Mutating a nanobody against an ABM domain-containing protein

Target, an ABM domain-containing protein from Actinomycetes: MSEVIVVATISPKPGEEQAVRDAVLKAIPQVHDEPGCGKYALHEATGDSTDLVMIERWESTEALATHGSAPALTELGKAIGGLLAGPLDVRTFTAVPAGQDDKGAI

Starting nanobody binder, numbered sequentially along its chain: ELQLVESGGGLVQAGGSLTVSCAASGFTFRGRITHWSRQAPGKERELVATIFNPRQLYYADTVKGRFTISRDNAKNTLYLQMNSLKPEDTAMYYCARDLYFFGDFDYWGQGTQVTVSG

Structure prediction before any mutation:
Amino acid sequence: MSEVIVVATISPKPGEEQAVRDAVLKAIPQVHDEPGCGKYALHEATGDSTDLVMIERWESTEALATHGSAPALTELGKAIGGLLAGPLDVRTFTAVPAGQDDKGAI
Amino acid sequence: ELQLVESGGGLVQAGGSLTVSCAASGFTFRGRITHWSRQAPGKERELVATIFNPRQLYYADTVKGRFTISRDNAKNTLYLQMNSLKPEDTAMYYCARDLYFFGDFDYWGQGTQVTVSG
């Protein structure tokens, strides 16, 4: 209901893919400890894209807003900001839970 | 090519009202996280208000009940209506897309100054 689902696409510059991936992986444990983090899960594109996608669930808009300025994300931005081909593509959604609890929502 | 232009700032007496606006070109606001932040001299930038989507808004505690964020997708323009202004609201106000600022991408313009006297 008040939860926010986030899909964030991270696009590394050619040749920077591993450095970006490693930095994002390093940030994950800290993000999992942040208040209101329900899910923060990294995915790699299939096919010929090198994009990474973070799929996230935050308990509230306040939790997500706090995450946006938290140390883990600030440190990540410093580490990879010069390695990206463009700005993050960040989209938010509200879940529409349906069916089995463990299958109809993330 | 992405450009954000803030406007509408000025000098206002305490207790007064002011609306600032932000016009975007090179991208659209529709479907995106958009927000206002502010920075007073000698302080870190502070997130003021965010539209995550049409039904999920955020306001910093310092502005709740006084400020209203809104967006006109047809005009590609973000607004911040500020009522009951206080001297501590004095700051440069910036709009932006997305909450995450990574690297050298310029997600905000030059800002618009709001000065509250009294």

All structures here are computed models, and every binding outcome is a prediction drawn from them, not a measurement.

1. Asp98Asn with Asp106Ser: keep or toss, binding-wise? Result: Keep; predicted binding improves over the starting nanobody, and this mutant becomes the working design. Both mutations lie in the binder's CDR3 loop. Asp98 only grazes target Leu88 and Val90, whereas Asn98 hydrogen-bonds to the Leu88 backbone and rests against Val90. An amide can donate a hydrogen bond, which a carboxylate cannot, and is easier to bury beside hydrophobic residues. That may explain the gain, though Ser106 also begins to brush target Pro87, and the binder shifts so that its Phe101 forms a backbone hydrogen bond with target Gly68.

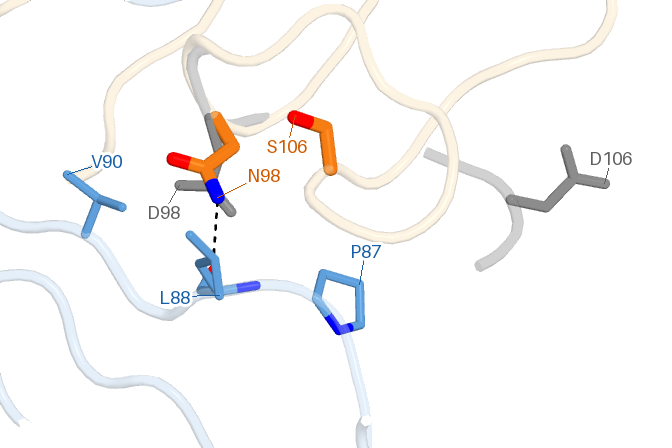
Asp98Asn and Asp106Ser near target Pro87, Leu88 and Val90, with old side chains gray, new ones orange and target residues blue. Dashes in these pictures mark polar contacts in a single prediction; the text goes by what most predictions agree on, which may be fewer bonds.

2. Does the mutant with Arg32Ser, Tyr100Phe, Phe101Arg and Tyr107Gly gain or lose affinity compared with the working design? Result: It loses predicted affinity and is dropped. In CDR1, Ser32 gives up the salt bridge from Arg32 to target Asp89. In CDR3, Phe100 touches target Gly68 and Leu73 but leaves Leu88 and Val90, Arg101 loses hold of target Gly68 and Ser69, and Gly107 has no side chain to lay against target Pro87. The binder also shifts, so no single loss can be blamed.

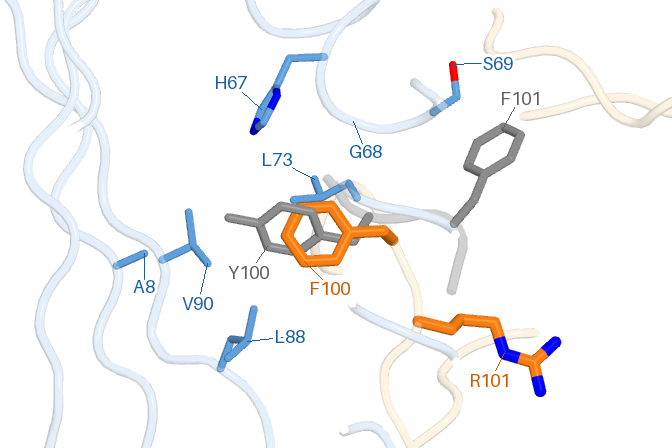
Tyr100Phe and Phe101Arg with target Gly68, Ser69, Leu73, Leu88 and Val90.

3. Does the mutant with Phe102Val and Asp104Ala bind more tightly than the working design? Result: No, it is predicted to bind less tightly and is set aside. In the working design's CDR3, Phe102 lies against target Gly77 and Lys78, and Asp104 against target Gly81. Shrinking both may leave the loop less supported, but the mutant cannot be placed reliably on the target, so its contacts are unknown.

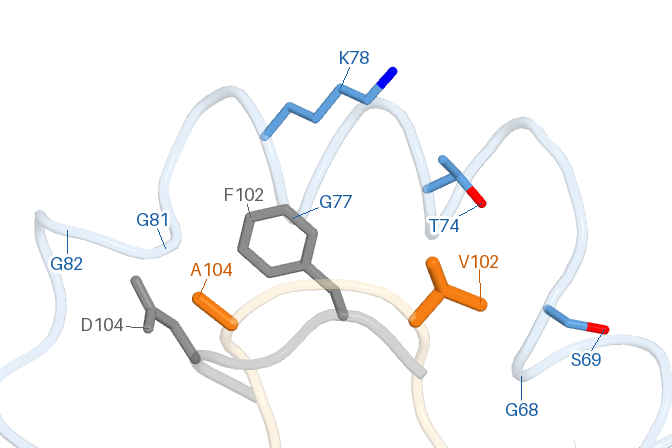
Phe102Val and Asp104Ala near target Gly77, Lys78 and Gly81.

4. Ile33Val, Gln56Leu, Phe101Leu and Asp104Ala: keep or toss? Result: Keep; modelled binding improves, and all four enter the working design. In CDR1, Val33 retains target Thr92 but no longer reaches Val90. In CDR2, Leu56 stays against target Thr61 while losing glutamine's hydrogen bond to target Ser2. Leu101 preserves the backbone bond to target Gly68 and the contact with Ser69, and Ala104 still meets target Gly81. The contacts do not explain the gain. Asp104Ala also appears in mutant 3, a reminder that a group's outcome need not apply to each member.

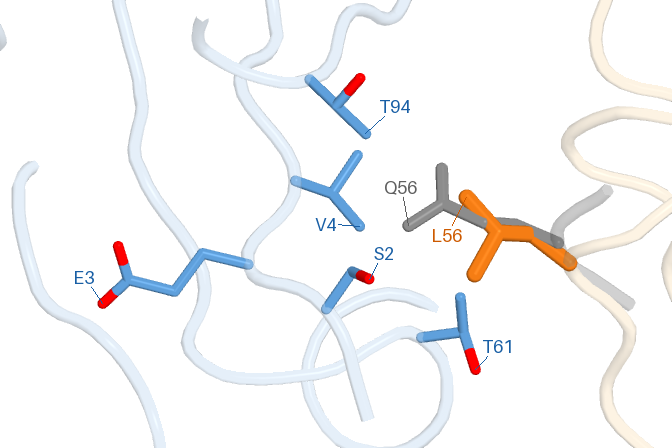
Gln56Leu beside target Ser2, Glu3, Val4, Thr61 and Thr94.

5. Is affinity gained or lost when the working design receives Phe102Asp and Ser106Phe? Result: Predicted affinity falls sharply, and neither is kept. No dependable complex emerges. Asp102 replaces the ring lying on target Gly77 and Lys78 with a charge that may be costly to bury, even near a lysine. Phe106 adds bulk where serine only skims target Pro87. Either could unsettle CDR3.

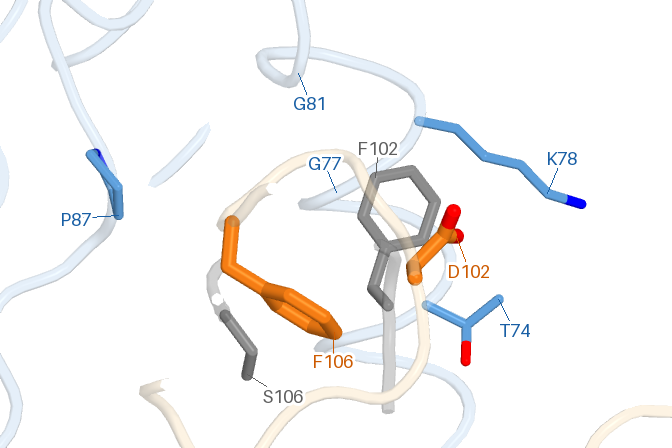
Phe102Asp and Ser106Phe with target Gly77, Lys78 and Pro87.

6. Do Tyr58Arg and Tyr107Thr make the working design bind more tightly? Result: No, far less tightly in the prediction, so both tyrosines stay. Tyr58 in CDR2 rests on Glu62 and Ala65 of a target helix, while Tyr107 in CDR3 covers target Pro87. Arginine might look like a partner for that glutamate, yet the mutant finds no convincing binding position. Flat rings probably suit these alanine and proline surfaces better than a flexible cation or a short polar side chain.

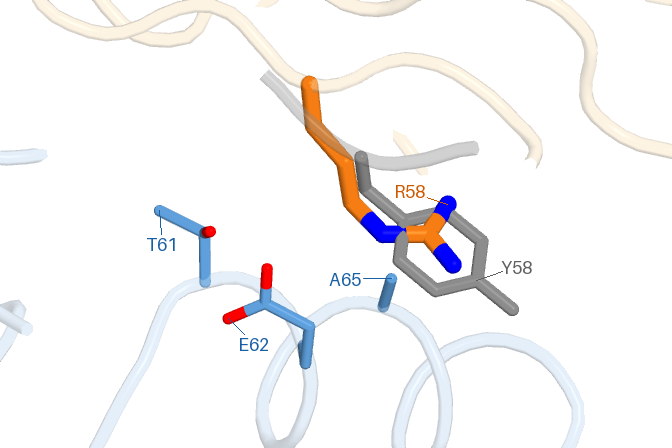
Tyr58Arg beside target Thr61, Glu62 and Ala65.

7. Leu56His with Tyr58Arg: keep or toss? Result: Toss; computed binding worsens greatly. These CDR2 mutations replace Leu56, which leans on target Thr61, and Tyr58, which covers target Glu62 and Ala65. The mutant's placement is too uncertain to give new contacts. Tyr58Arg is shared with mutant 6 and is the likelier cause, although it is not tested alone.

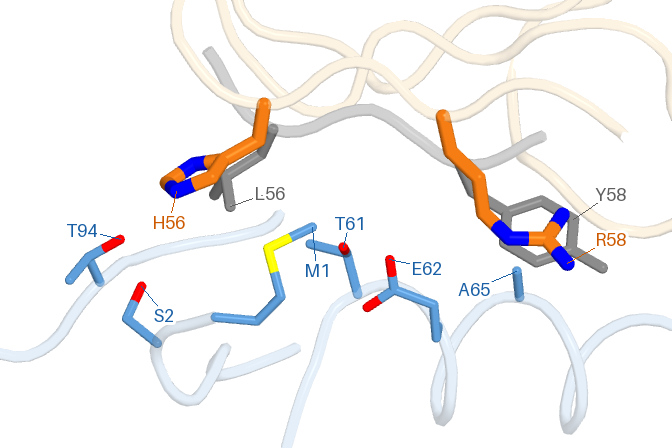
Leu56His and Tyr58Arg near target Ser2, Thr61, Glu62 and Ala65.

8. Does the mutant with Leu99Met and Leu101Tyr gain or lose affinity relative to the working design? Result: It loses affinity in the model, and both CDR3 leucines remain. Met99 keeps target Leu64 and adds Val90. Tyr101 still touches target Ser69 but lacks the backbone hydrogen bond to Gly68, and the bond from the backbone of binder Leu57 to target Thr61 also disappears. Side-chain changes can disturb backbone bonds, and here the added packing seems not to repay their loss.

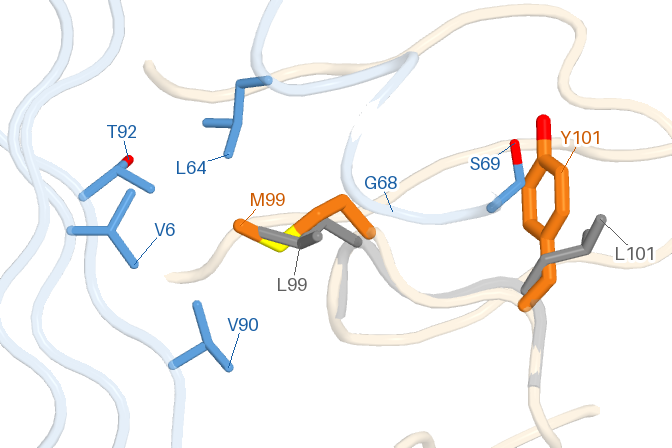
Leu99Met and Leu101Tyr with target Leu64, Gly68, Ser69 and Val90.

9. Does the mutant with Asn98Gly, Tyr100Pro, Leu101Gln and Ala104Met bind more tightly than the working design? Result: No, it is expected to bind much less tightly and is discarded. The mutations remove the Asn98 amide that bonds to target Leu88 and the Tyr100 ring that spans target Gly68, Leu73, Leu88 and Val90. They also alter the residues facing target Ser69 and Gly81. Glycine loosens a backbone and proline constrains it, so CDR3 may change shape, but there is no trustworthy complex to confirm this.

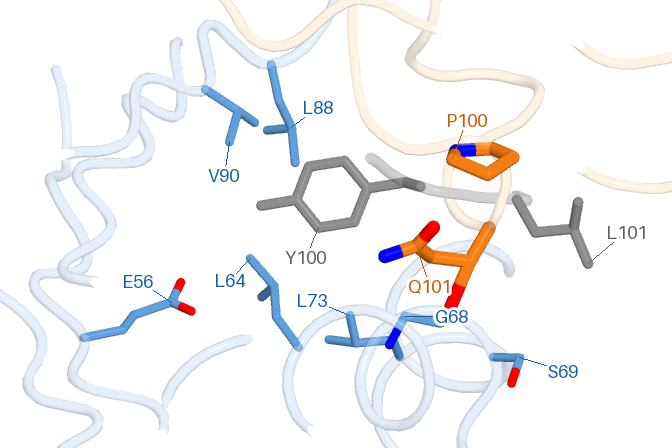
Tyr100Pro and Leu101Gln near target Gly68, Ser69, Leu73, Leu88 and Val90.

10. Gly31Tyr, Arg32Trp, Ala104Leu and Phe105Ser: keep or toss? Result: Toss; predicted binding is far worse. In the working design, Phe105 of CDR3 nestles among target Leu76, Gly77, Ile80, Leu84 and Leu88, and its backbone hydrogen-bonds to that of Leu88. Ser105 makes no lasting contact. Leu104 moves onto much of this hydrophobic patch, apparently without compensating, and binder Asn98 loses target Leu88 and Val90. In CDR1, Trp32 touches target Asp89 but cannot form the salt bridge, while Tyr31, like the glycine before it, hardly reaches target Arg91.

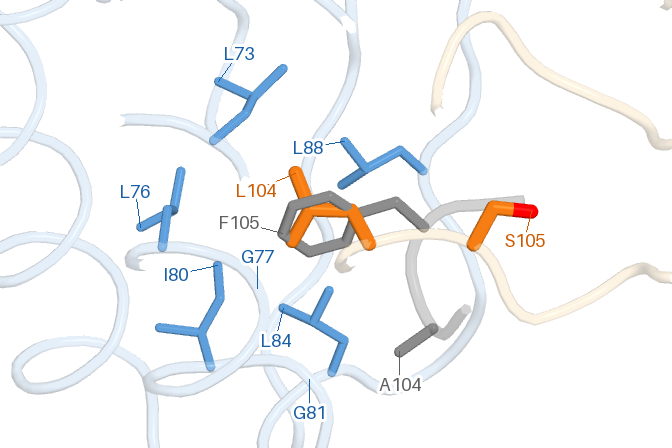
Ala104Leu and Phe105Ser with target Leu76, Gly77, Ile80, Leu84 and Leu88.

11. Does the working design gain or lose affinity with Tyr58Asn, Leu99Met, Leu101Asn and Phe105Trp? Result: It loses a great deal of predicted affinity, so none is carried forward. The mutant has no well-defined position on the target. Small polar asparagines replace the ring on target Glu62 and Ala65 and the leucine on target Ser69, while Met99 changes the residue facing target Leu64. Tryptophan may be too large for the patch that binder Phe105 fills, but its effect cannot be separated from the others.

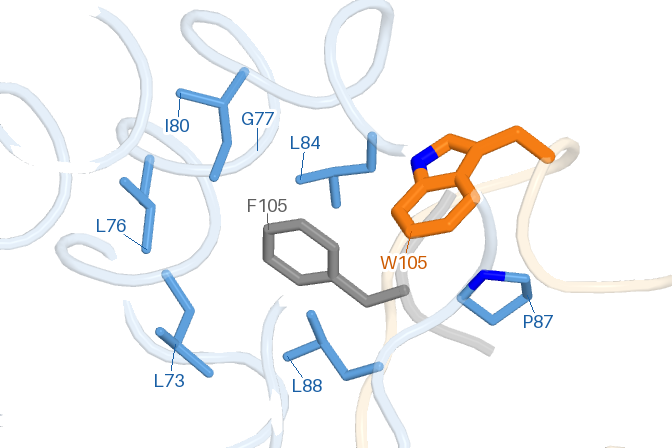
Phe105Trp, overlaid on the working design's pose, with target Leu76, Ile80, Leu84 and Leu88.

12. Does the mutant with Thr34Met and Phe102Val bind more tightly than the working design? Result: Yes, it is predicted to bind more tightly and becomes the working design. Val102 trades phenylalanine's contacts with target Gly77 and Lys78 for target Leu73, a natural partner for an aliphatic side chain. Binder position 34 in CDR1 has no stable target contact before or after, though methionine could act within the nanobody. Phe102Val is also part of the weaker mutant 3, so either its effect depends on the surrounding sequence or the accompanying mutations decide the outcome.

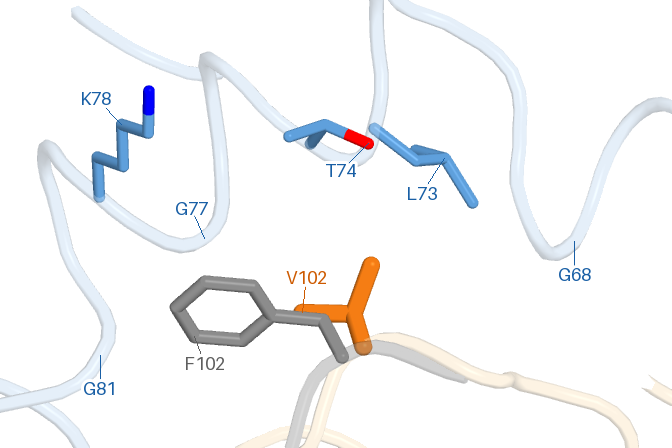
Phe102Val near target Leu73, Thr74, Gly77 and Lys78.

13. Phe52Ile, Tyr58Leu, Ala104Arg and Tyr107Leu: keep or toss? Result: Toss; modelled binding worsens severely, leaving no credible complex. The binder loses the rings of Phe52 in CDR2 (on target Thr61, Leu64 and Thr92), Tyr58 (on target Thr61, Glu62 and Ala65) and Tyr107 (on target Pro87). Their replacements are hydrophobic, which suggests that shape matters too. However, the long, charged Arg104 beside target Gly81 could also be responsible.

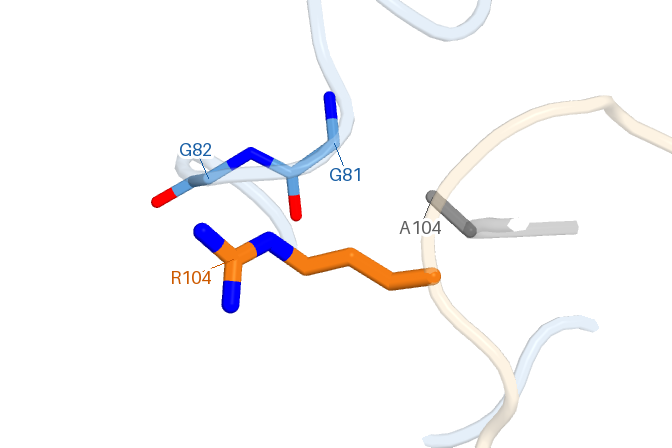
Ala104Arg beside target Gly81 and Gly82.

14. Does the mutant with Ala104Ser and Phe105Tyr gain or lose affinity compared with the working design? Result: It suffers a large loss of computed affinity and is dropped. Each mutation adds only a hydroxyl, yet the binder can no longer be positioned with confidence. Ala104 touches just target Gly81, whereas Phe105 sits among target Leu76, Ile80, Leu84 and Leu88. Burying the tyrosine hydroxyl there without a partner is the more plausible penalty, though serine may contribute.

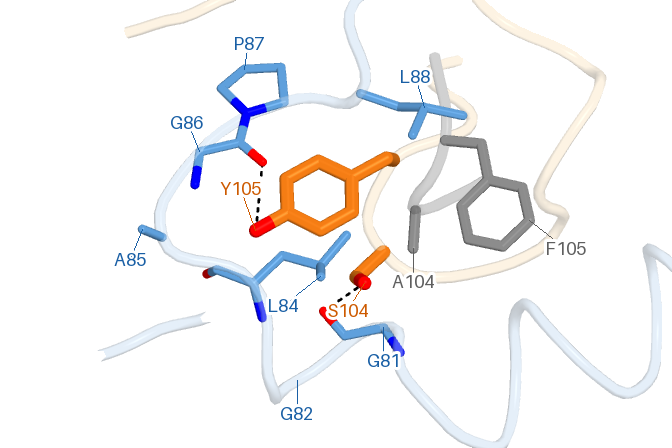
Ala104Ser and Phe105Tyr with target Gly81, Leu84, Pro87 and Leu88.

15. Do Phe52Val and Ala104Asn make the working design bind more tightly? Result: No, about as tightly in the prediction, and the working design is unchanged. Val52 keeps target Thr92 but loses Thr61 and Leu64, and binder Leu56 also parts from target Thr61. Asn104 stays against target Gly81 and adds a hydrogen bond to its backbone. The new bond may offset the lost packing, or neither may matter much.

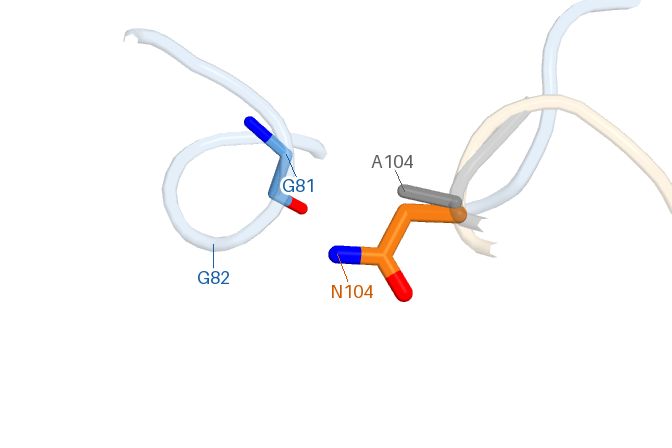
Ala104Asn beside target Gly81 and Gly82.

16. Asn53Ser with Leu99Phe: keep or toss? Result: Keep; predicted binding improves, and both join the working design. Leu99 reaches only target Leu64, while Phe99 spans target Val6, Leu64, Gly68 and Val90. The broader ring appears to fill a hydrophobic space between the target's helix and strands. Binder position 53 in CDR2 makes no persistent contact as either residue, so Phe99 is the likelier contributor, although it is not tested alone.

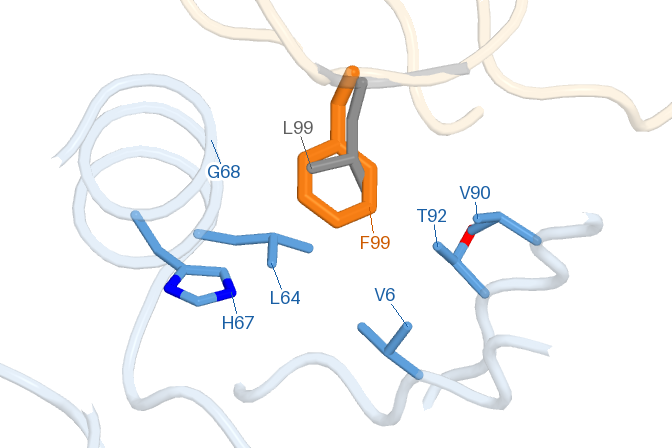
Leu99Phe with target Val6, Leu64, His67, Gly68 and Val90.

17. Does the mutant with Phe29Ile and Gly103Glu gain or lose affinity relative to the working design? Result: It gains predicted affinity, and both mutations are kept. Neither position 29 in CDR1 nor position 103 in CDR3 holds a contact with the target before or after. Binder Phe99 now also touches target His67, which may reflect a small adjustment of the loops, but the contacts offer no direct explanation.

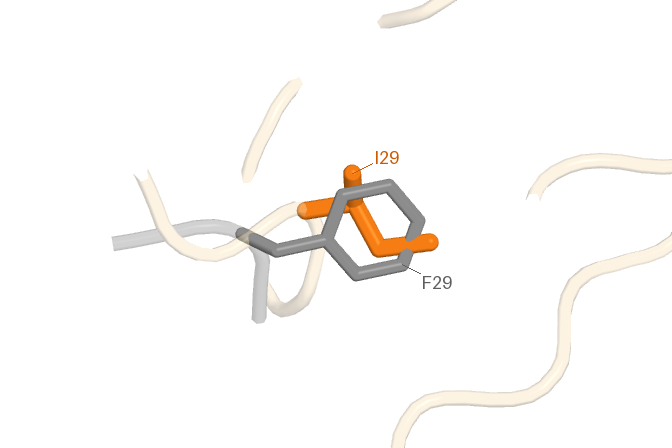
Phe29Ile, with no target residue close enough to be drawn.

Mutant 17 is the best design overall, with a confidently modelled interface and far better predicted binding than the start. It carries Phe29Ile, Ile33Val, Thr34Met, Asn53Ser, Gln56Leu, Asp98Asn, Leu99Phe, Phe101Leu, Phe102Val, Gly103Glu, Asp104Ala and Asp106Ser.

Final sequence: ELQLVESGGGLVQAGGSLTVSCAASGFTIRGRVMHWSRQAPGKERELVATIFSPRLLYYADTVKGRFTISRDNAKNTLYLQMNSLKPEDTAMYYCARNFYLVEAFSYWGQGTQVTVSG

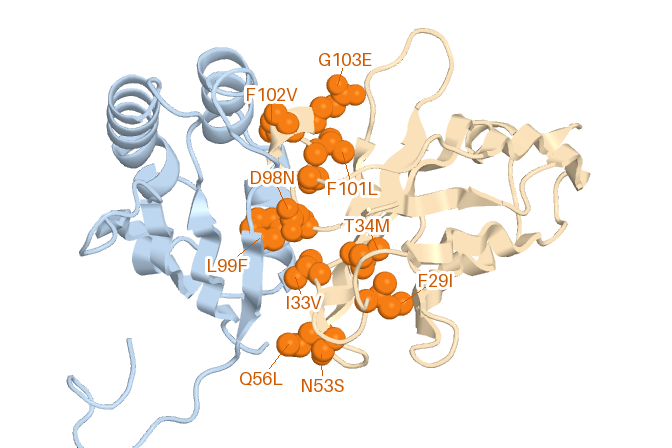
The whole final complex, with the target pale blue, the binder pale orange and side chains that differ from the start as orange spheres.

Against this target, the predictions favor a CDR3 that combines hydrophobic packing with hydrogen bonds to the target's backbone. They favor phenylalanine at binder position 105, among target Leu76, Ile80, Leu84 and Leu88, and at 99, between target Val6, Leu64 and Val90, with Tyr100 and Val102 against target Leu73. A neutral amide at 98 bonds to target Leu88, and the backbone of Leu101 bonds to target Gly68. Around this core, the favored binder keeps Tyr58 on target Glu62 and Ala65, Tyr107 on target Pro87, and Arg32 paired with target Asp89. Alanine serves at 104, and asparagine appears tolerated.

The predictions disfavor mutants that replace binder Tyr58 or Phe105, even with another aromatic residue at 105. They also disfavor those that lose the backbone bonds or the salt bridge, remove Tyr100 or Tyr107, or place aspartate at 102. Because the mutations come in groups, each of these preferences is an inference, best supported where different mutants agree, as at 58 and 105.